Q: The target is a glycosyl hydrolases family 2 sugar binding domain-containing protein from Planctomycetales, possibly just one domain of it: MHTIRLRGPWQYTPLAHTYWTSDGQSLETDTDVPPPGRLKLPADWSSELGAEFRGKVLFQRTFHRPTGLHENDVVQVQIDSVDALGTVYVNNNTVGEIPLGQSNLSFEIQQHLEATNLLEILVDLPAIDDSSAPLPRPNRAPDQAGGITGEVQLNIIES

The starting design is a 64-residue minibinder: NSEAEERMREGEPIARAVLANFARQAEAASLQGLLESKENRRKMERLLERYLRAADRILRQARQ

Folding the sequences together gives this model.
């Protein structure tokens, strides 16, 4: 197994503020959000957006097709931790979700690879009104920011 | 300037993918029947404007 860490700055784009409903869904509001920027991962977004930001932030990183791939090799993206909810896309294909409390998840992406690739992780930390939401819920203290808090890497597995 | 061209090459798919994220949310809302409400359609239009501004800011940053 060969591992490539996707280090360096990632593009981030706040998309919307969100709130968590009594039905366990995240809904967007139309309140203005901060502008896009770049952030070196792993990190929470406190340095760029403030620890109290609640909402969806899209993280994006390009990568080139790994050299030396053979036809039957498996390529996975591994995401060690996000805070709090994640959805993962490669080249505009949904490859999986990161539910509450789950870590060290891997998603096969070899069927979506091109010469140049875009990896996206949509991270959502919604605001919560404690009176309305059943457990489990993506609750964080006001000083606990969301983000991609663990490593993101490619694993190449020869078959 | 080949450096500026490379930044635009990277920025264009990033900006396009922001709009793809909006499109996925709009499709989900449509399938759930949420867009039958005038109020929900107006909210979706305001969200689209925000996503367009975000995409535009990404492209402007790439040009610098």
């Amino acid at each position: 197994m060969h591992t490539i860490r996707l280090r360096g700055p990632w593009q981030y784009t706040p998309l919307a503020h969100t709130y968590w409903t009594s039905d366990g869904q995240s809904l967007e509001t139309d309140t203005d959000v901060p502008p896009p920027g770049r952030l070196k991962l792993p990190a929470d977004w406190s340095s760029e957006l403030g620890a109290e930001f609640r909402g969806k932030v899209l993280f994006q990183r390009t990568f080139h097709r790994p050299t030396g791939l053979h036809e039957n090799d498996v390529v996975q993206v591994q995401i060690d931790s996000v805070d709090a909810l994640g959805t993962v896309y490669v080249n505009n294909n949904t490859v999986g979700e990161i539910p509450l409390g789950q870590s060290n998840l891997s998603f096969e992406i070899q069927q979506h690879l091109e010469a140049t690739n875009l990896l996206e992780i949509l991270v959502d930390l919604p605001a919560i009104d404690d009176s309305s939401a059943p457990l489990p819920r993506p609750n964080r203290a006001p000083d606990q920011a969301g983000g991609i808090t663990g490593e993101v890497q490619l694993n190449i597995i020869e078959s | 300037n080949s450096e500026a061209e490379e930044r635009m090459r990277e920025g264009e798919p990033i900006a396009r993918a922001v709009l793809a994220n909006f499109a996925r949310q709009a499709e989900a809302a449509s399938l759930q029947g949420l867009l039958e409400s005038k109020e929900n359609r107006r909210k979706m239009e305001r969200l689209l404007e925000r996503y367009l501004r975000a995409a535009d800011r990404i492209l402007r940053q790439a040009r610098q």

How does it sit?

A: Two helices lie against the target's strands and loops. On helix 1, I14 meets target Q11 and Q60, R24 rests on target Y89, and Q25 hydrogen-bonds to target E28. Helix 2 runs past target L15, the acidic E28, D30 and D32, and on to P36. These structures are computed, not measured, so every effect on binding is a prediction too.

Q: Taking the best design so far as the parent each time, what does N21Q do to the binder?

A: N21, on helix 1, lies against target L58. The variant is predicted to bind far more weakly. No reliable pose emerges, so it is unclear why the longer amide fares so poorly.

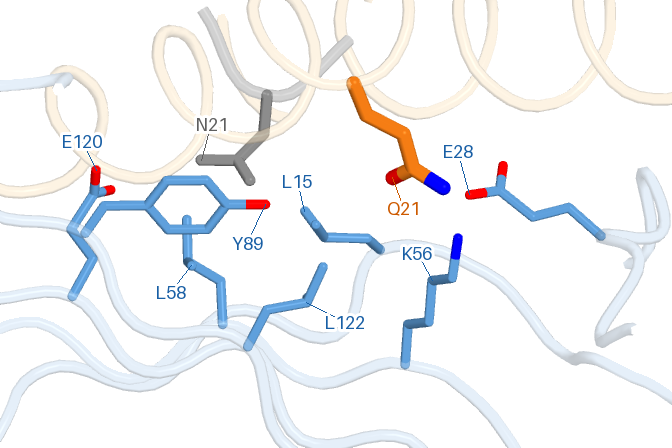
N21Q overlaid on the parent's pose near target L15, L58 and Y89, with the old side chain gray, the new one orange and target residues blue. These views use one predicted model apiece and draw its polar contacts as dashes; the text goes by what most predictions agree on, which may be fewer bonds.

Q: What about A54I?

A: A54, on helix 2, only grazes target T13 and P36. Predicted binding is about the same, and the parent stays. I54 reaches target L15 and V33, and binder V18 also meets L15, but the added nonpolar contact brings no clear benefit here.

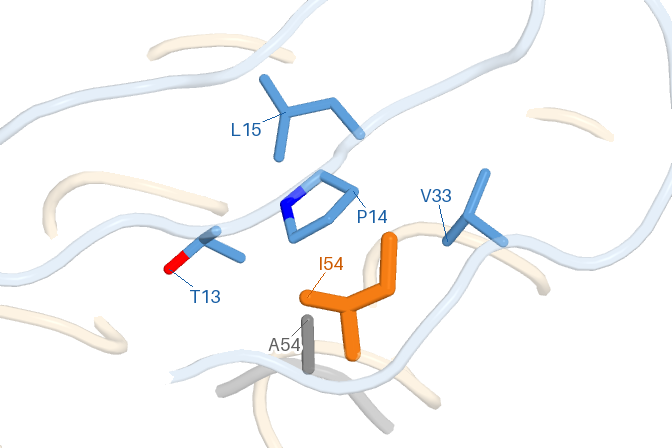
A54I beside target T13, P14, L15 and V33.

Q: And P13T+A54I?

A: Binder P13, on helix 1, brushes target L118, while A54 has its faint contacts with target T13 and P36. The pair is predicted to bind better and becomes the parent. I54 again meets target L15 and V33, while binder T13 finds no lasting partner. Since A54I alone is neutral, the gain seems to need P13T, perhaps because replacing proline restores a backbone hydrogen bond within the helix.

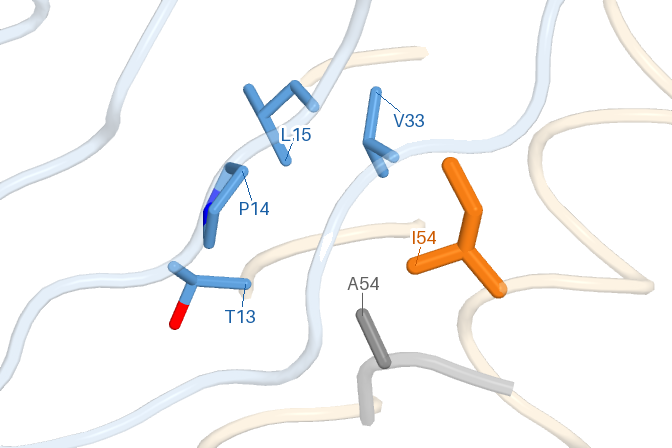
The A54I change of this pair, with target T13, P14, L15 and V33.

Q: What happens with Y51V?

A: Y51, on helix 2, sits against target L15 and E28 and hydrogen-bonds to E28. The change is expected to reduce affinity sharply. The binder can no longer be placed with confidence, probably because valine has neither the ring's reach nor its hydroxyl.

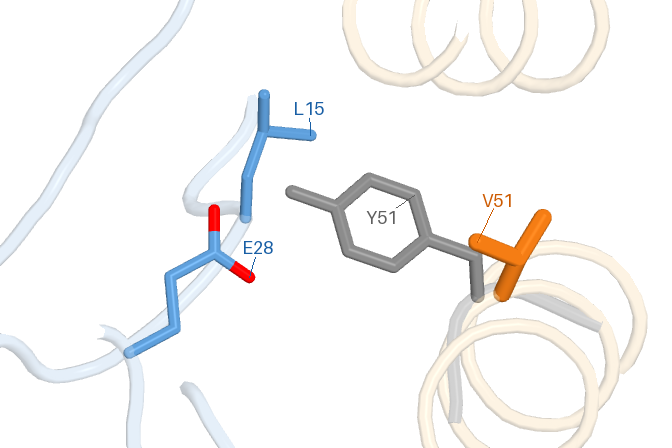
Y51V overlaid on the parent's pose, with target L15 and E28.

Q: How does V18I fare?

A: V18, on helix 1, nestles against target T13 and L15. The variant is predicted to bind much worse. I18 keeps both partners, but binder R57 loses a hydrogen bond to the backbone of target V33, and binder I58 comes off target P36. The extra bulk may disturb how helix 2 sits in this parent.

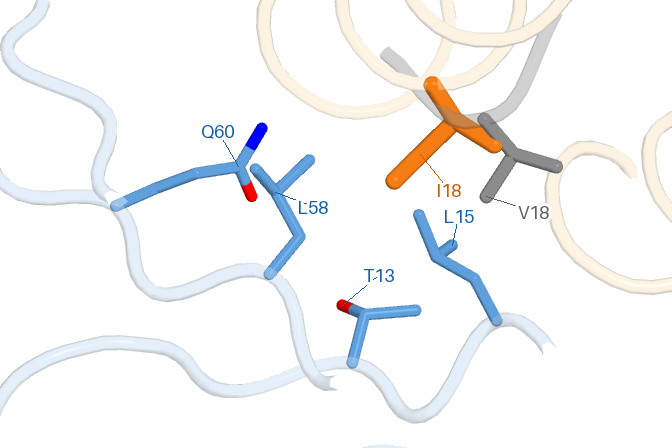
V18I among target T13, L15, L58 and Q60.

Q: What about R50W?

A: R50, on helix 2, hydrogen-bonds to the backbone of target L15 and T29, touches target A16 and forms a salt bridge with target E28. The variant heavily underperforms in silico. It has no dependable pose, plausibly because a rigid, neutral ring cannot replace arginine's charge and spread of hydrogen-bond donors.

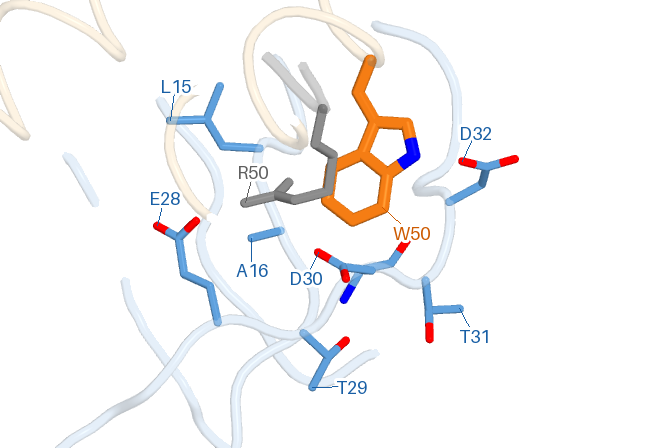
R50W overlaid on the parent's pose near target L15, A16, E28 and T29.

Q: And R50F+Y51R?

A: Binder R50 holds the target's backbone and E28, while Y51 contacts target L15 and E28. Together the changes are predicted to weaken binding greatly. No convincing pose forms. Neither change can be blamed alone, though an aromatic ring and an arginine apparently cannot just trade places.

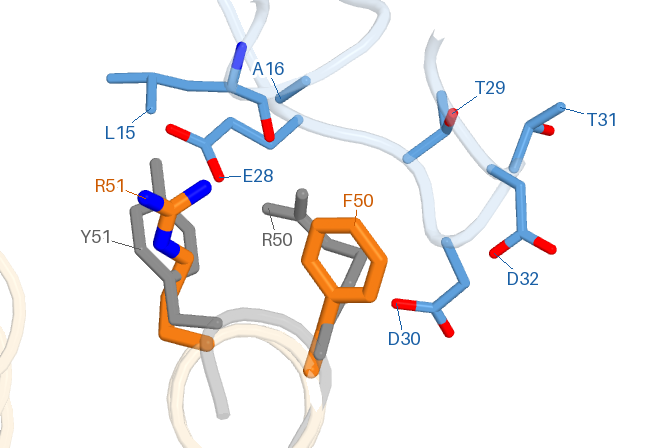
R50F+Y51R overlaid on the parent's pose near target L15, E28, T29 and D30.

Q: What does L47R do?

A: L47, on helix 2, makes only glancing contact with target E28. This variant is predicted to bind far more tightly and becomes the parent. R47 lies along E28 and forms a salt bridge with it, so a long, positive side chain probably suits this acidic spot better than leucine. Elsewhere, binder R57 trades its bond to the target's backbone for contact with target P35 and P36.

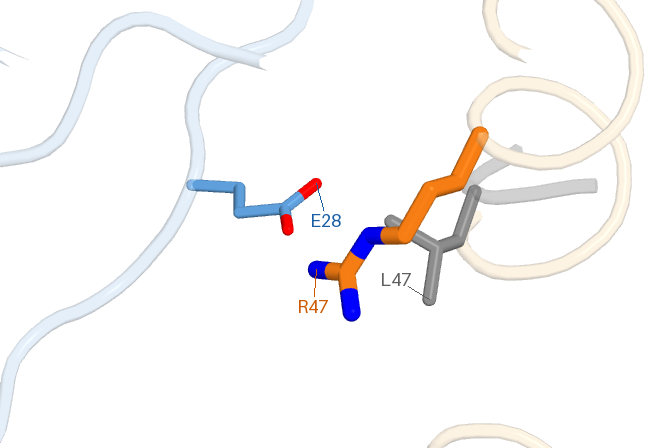
L47R next to target E28.

Q: How about I54V+I58T?

A: On helix 2, I54 covers target L15 and V33, and I58 leans on target P36. The pair is expected to reduce affinity substantially. Both smaller residues merely skim the target, and although some contacts form elsewhere, binder Q25 loses its hydrogen bond to target E28. Poorer filling of this nonpolar patch is a likely cause, with each change's share unknown.

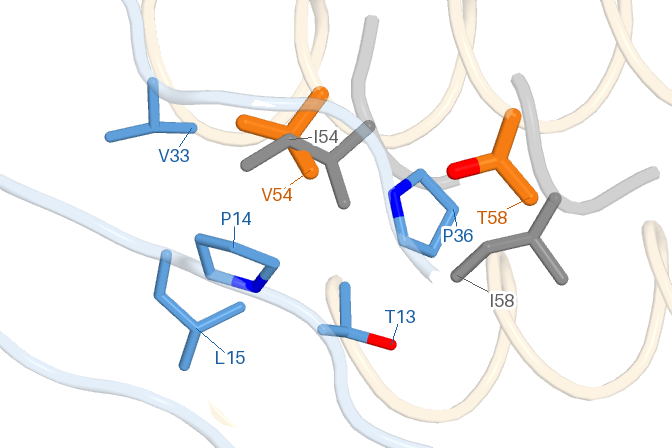
I54V+I58T with target T13, P14, L15, V33 and P36.

Q: What happens with A17G?

A: A17, on helix 1, lightly touches target L58, Q60, L118 and E120. The variant outperforms the parent in silico and replaces it. G17 makes little contact itself, but binder T13 now rests on target L118. Glycine usually costs helix stability, yet removing the methyl may let this helix settle closer.

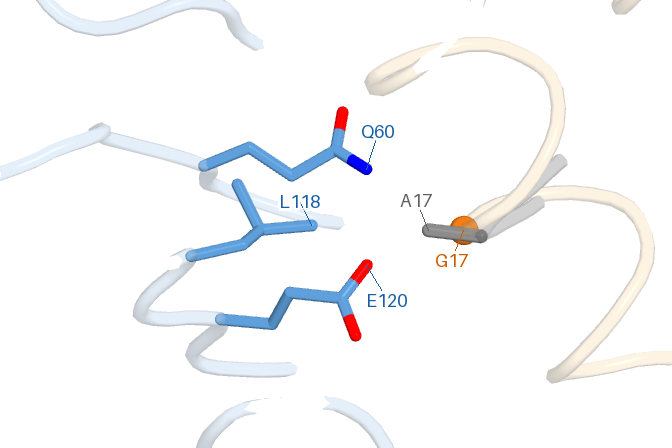
A17G near target Q60, L118 and E120.

Q: And R46H?

A: R46, on helix 2, lies against target D30 in a salt bridge. Predicted affinity is essentially unchanged, so the parent stays. H46 hardly reaches D30, suggesting that this bridge is dispensable, perhaps because binder R50 also pairs with D30.

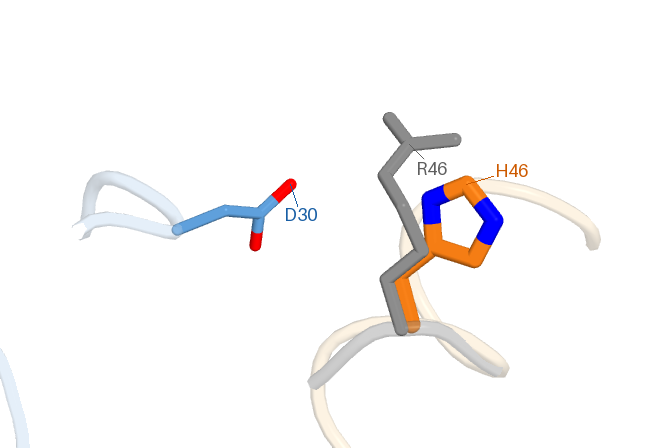
R46H beside target D30.

Q: What about V18I+N21H?

A: In this parent, binder V18 contacts target T13 and L15, and N21 also touches L15. The pair is predicted to bind about as well and is not carried forward. I18 keeps only target T13, while H21 meets target L58, Y89 and E120 and hydrogen-bonds to E120. These contacts may offset a cost from I18, but the parent has also changed since V18I alone.

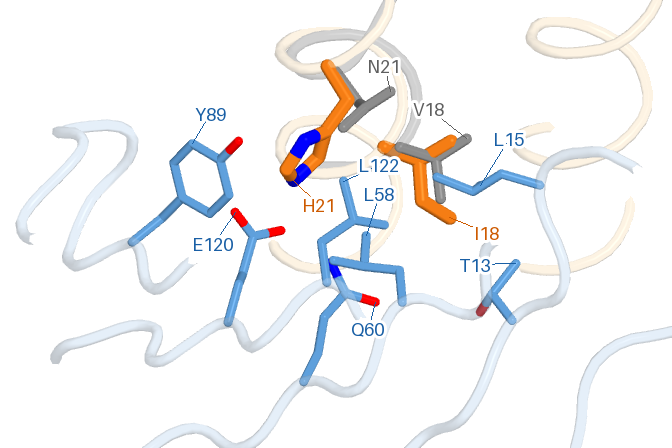
V18I+N21H with target T13, L15, L58, Y89 and E120.

Q: How does Y51S fare?

A: Binder Y51 still rests on target L15 and E28, hydrogen-bonding to the latter. The variant is predicted to bind much more weakly. S51 has no stable contact, the pose shifts, and binder V18 and N21 both leave target L15. As with valine, a short side chain seems unable to replace a ring that helps seat the binder.

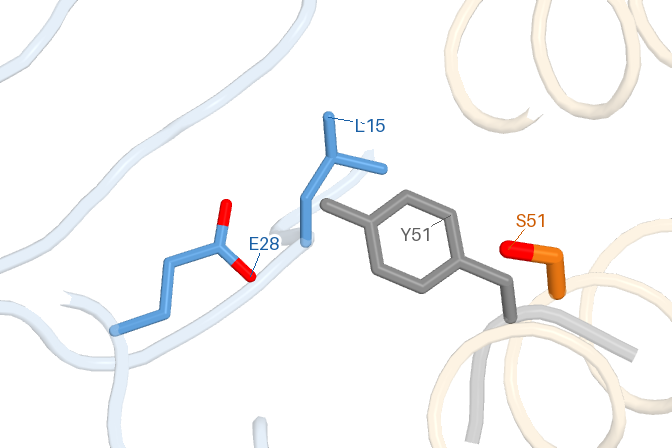
Y51S with target L15 and E28.

Q: What does I58L do?

A: Binder I58 sits on target P36. The change is predicted to weaken binding markedly. The leucine still reaches P36, but binder Q25 and Y51 lose their hydrogen bonds to target E28, and R46 no longer lies against target D30. Different branching may nudge the binder enough to disturb distant contacts.

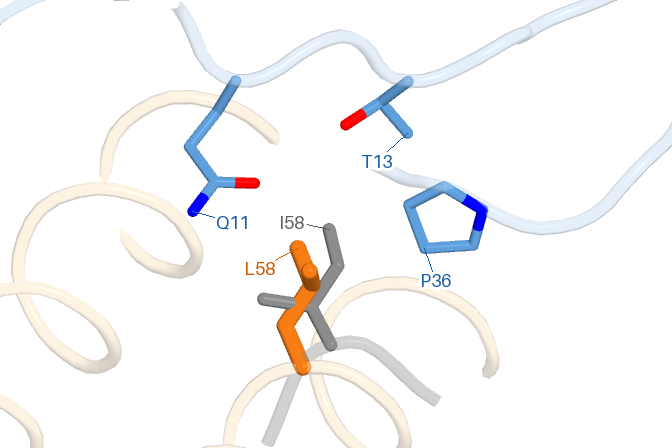
I58L near target Q11, T13 and P36.

Q: And I14S+R50E?

A: Binder I14 contacts target Q11 and Q60, its backbone hydrogen-bonding to Q60. R50 bonds to the target's backbone and bridges to target E28 and D30. The variant underperforms in silico by a wide margin. Its placement is uncertain. Glutamate would probably repel those acidic residues, though the serine's part cannot be separated out.

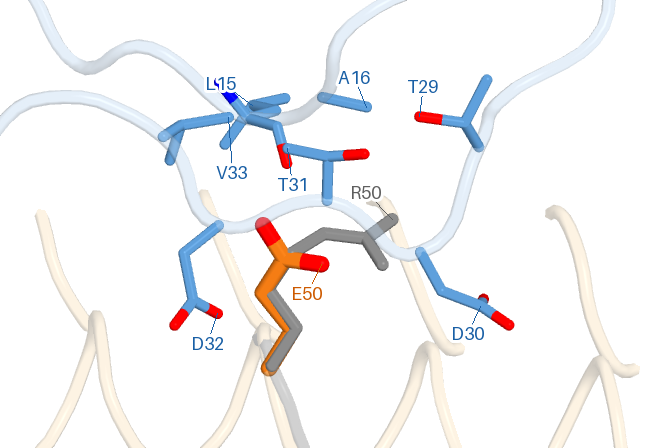
R50E overlaid on the parent's pose near target L15, T29, D30 and D32.

Q: What about I14W?

A: This replaces the same helix 1 isoleucine against target Q11 and Q60. It is predicted to bind far worse. No trustworthy pose appears, and the large indole ring may simply not fit.

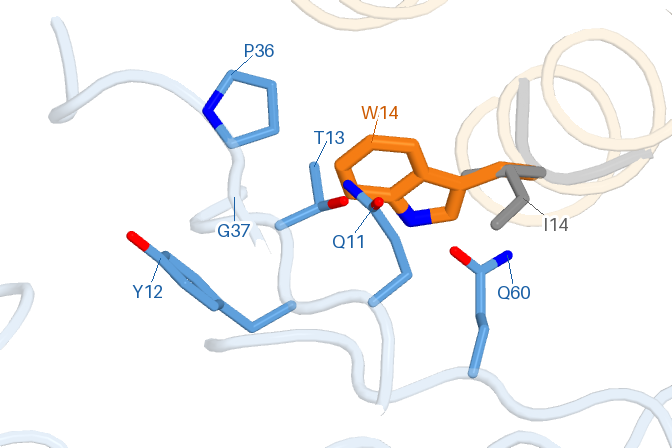
I14W overlaid on the parent's pose near target Q11, T13, P36 and Q60.

Q: And I14N?

A: The contacts at stake are again target Q11 and Q60. The variant roughly matches the parent in silico and is not kept. N14 retains both partners and the backbone hydrogen bond, though binder V18 loses touch with target T13. Against these polar glutamines, size may matter more than hydrophobicity.

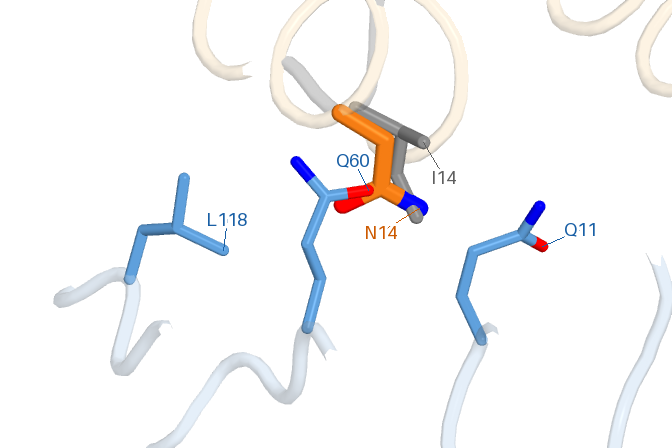
I14N with target Q11, Q60 and L118.

Q: What happens with N21H+Q61E?

A: Binder N21 touches target L15, and Q61, late in helix 2, just brushes target P36. Affinity is expected to stay about level, and the parent remains. H21 again meets target L58 and Y89 and bonds to target E120, while E61 stays peripheral. Losses elsewhere, including binder I54's contact with target V33, may cancel any gain.

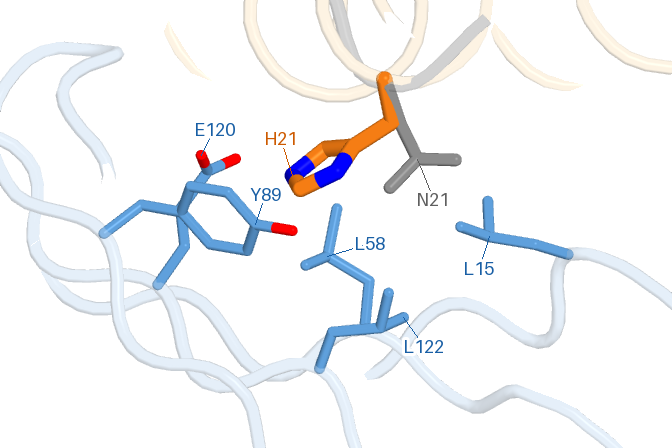
N21H among target L15, L58, Y89, E120 and L122.

Q: Which design is best overall?

A: The one carrying P13T+A17G+L47R+A54I, which is predicted to bind far better than the start: NSEAEERMREGETIARGVLANFARQAEAASLQGLLESKENRRKMERRLERYLRIADRILRQARQ

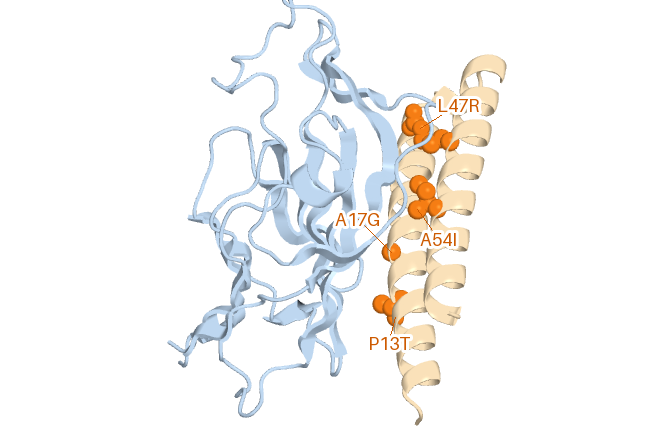
The whole final complex, with the target pale blue, the binder pale orange and side chains that differ from the start as orange spheres.

Q: What does this target want from a binder?

A: The predictions favor positive charge facing target E28 and D30, supplied by arginines at binder positions 47 and 50, and a tyrosine at 51 that spans target L15 and E28. Isoleucines at binder 54 and 58 suit the nonpolar surface of target L15, V33 and P36. On helix 1, they favor threonine at 13 in company with I54, a medium-sized residue at 14, glycine at 17 and valine at 18.

The binder tolerates histidine at 46 and, in the pairs tried, histidine at 21 and glutamate at 61, so extra contacts alone need not mean better predicted binding. The predictions argue against tryptophan at 14, glutamine at 21, isoleucine at 18 on its own, leucine at 58, shrinking 54 and 58 together, and giving up R50 or Y51.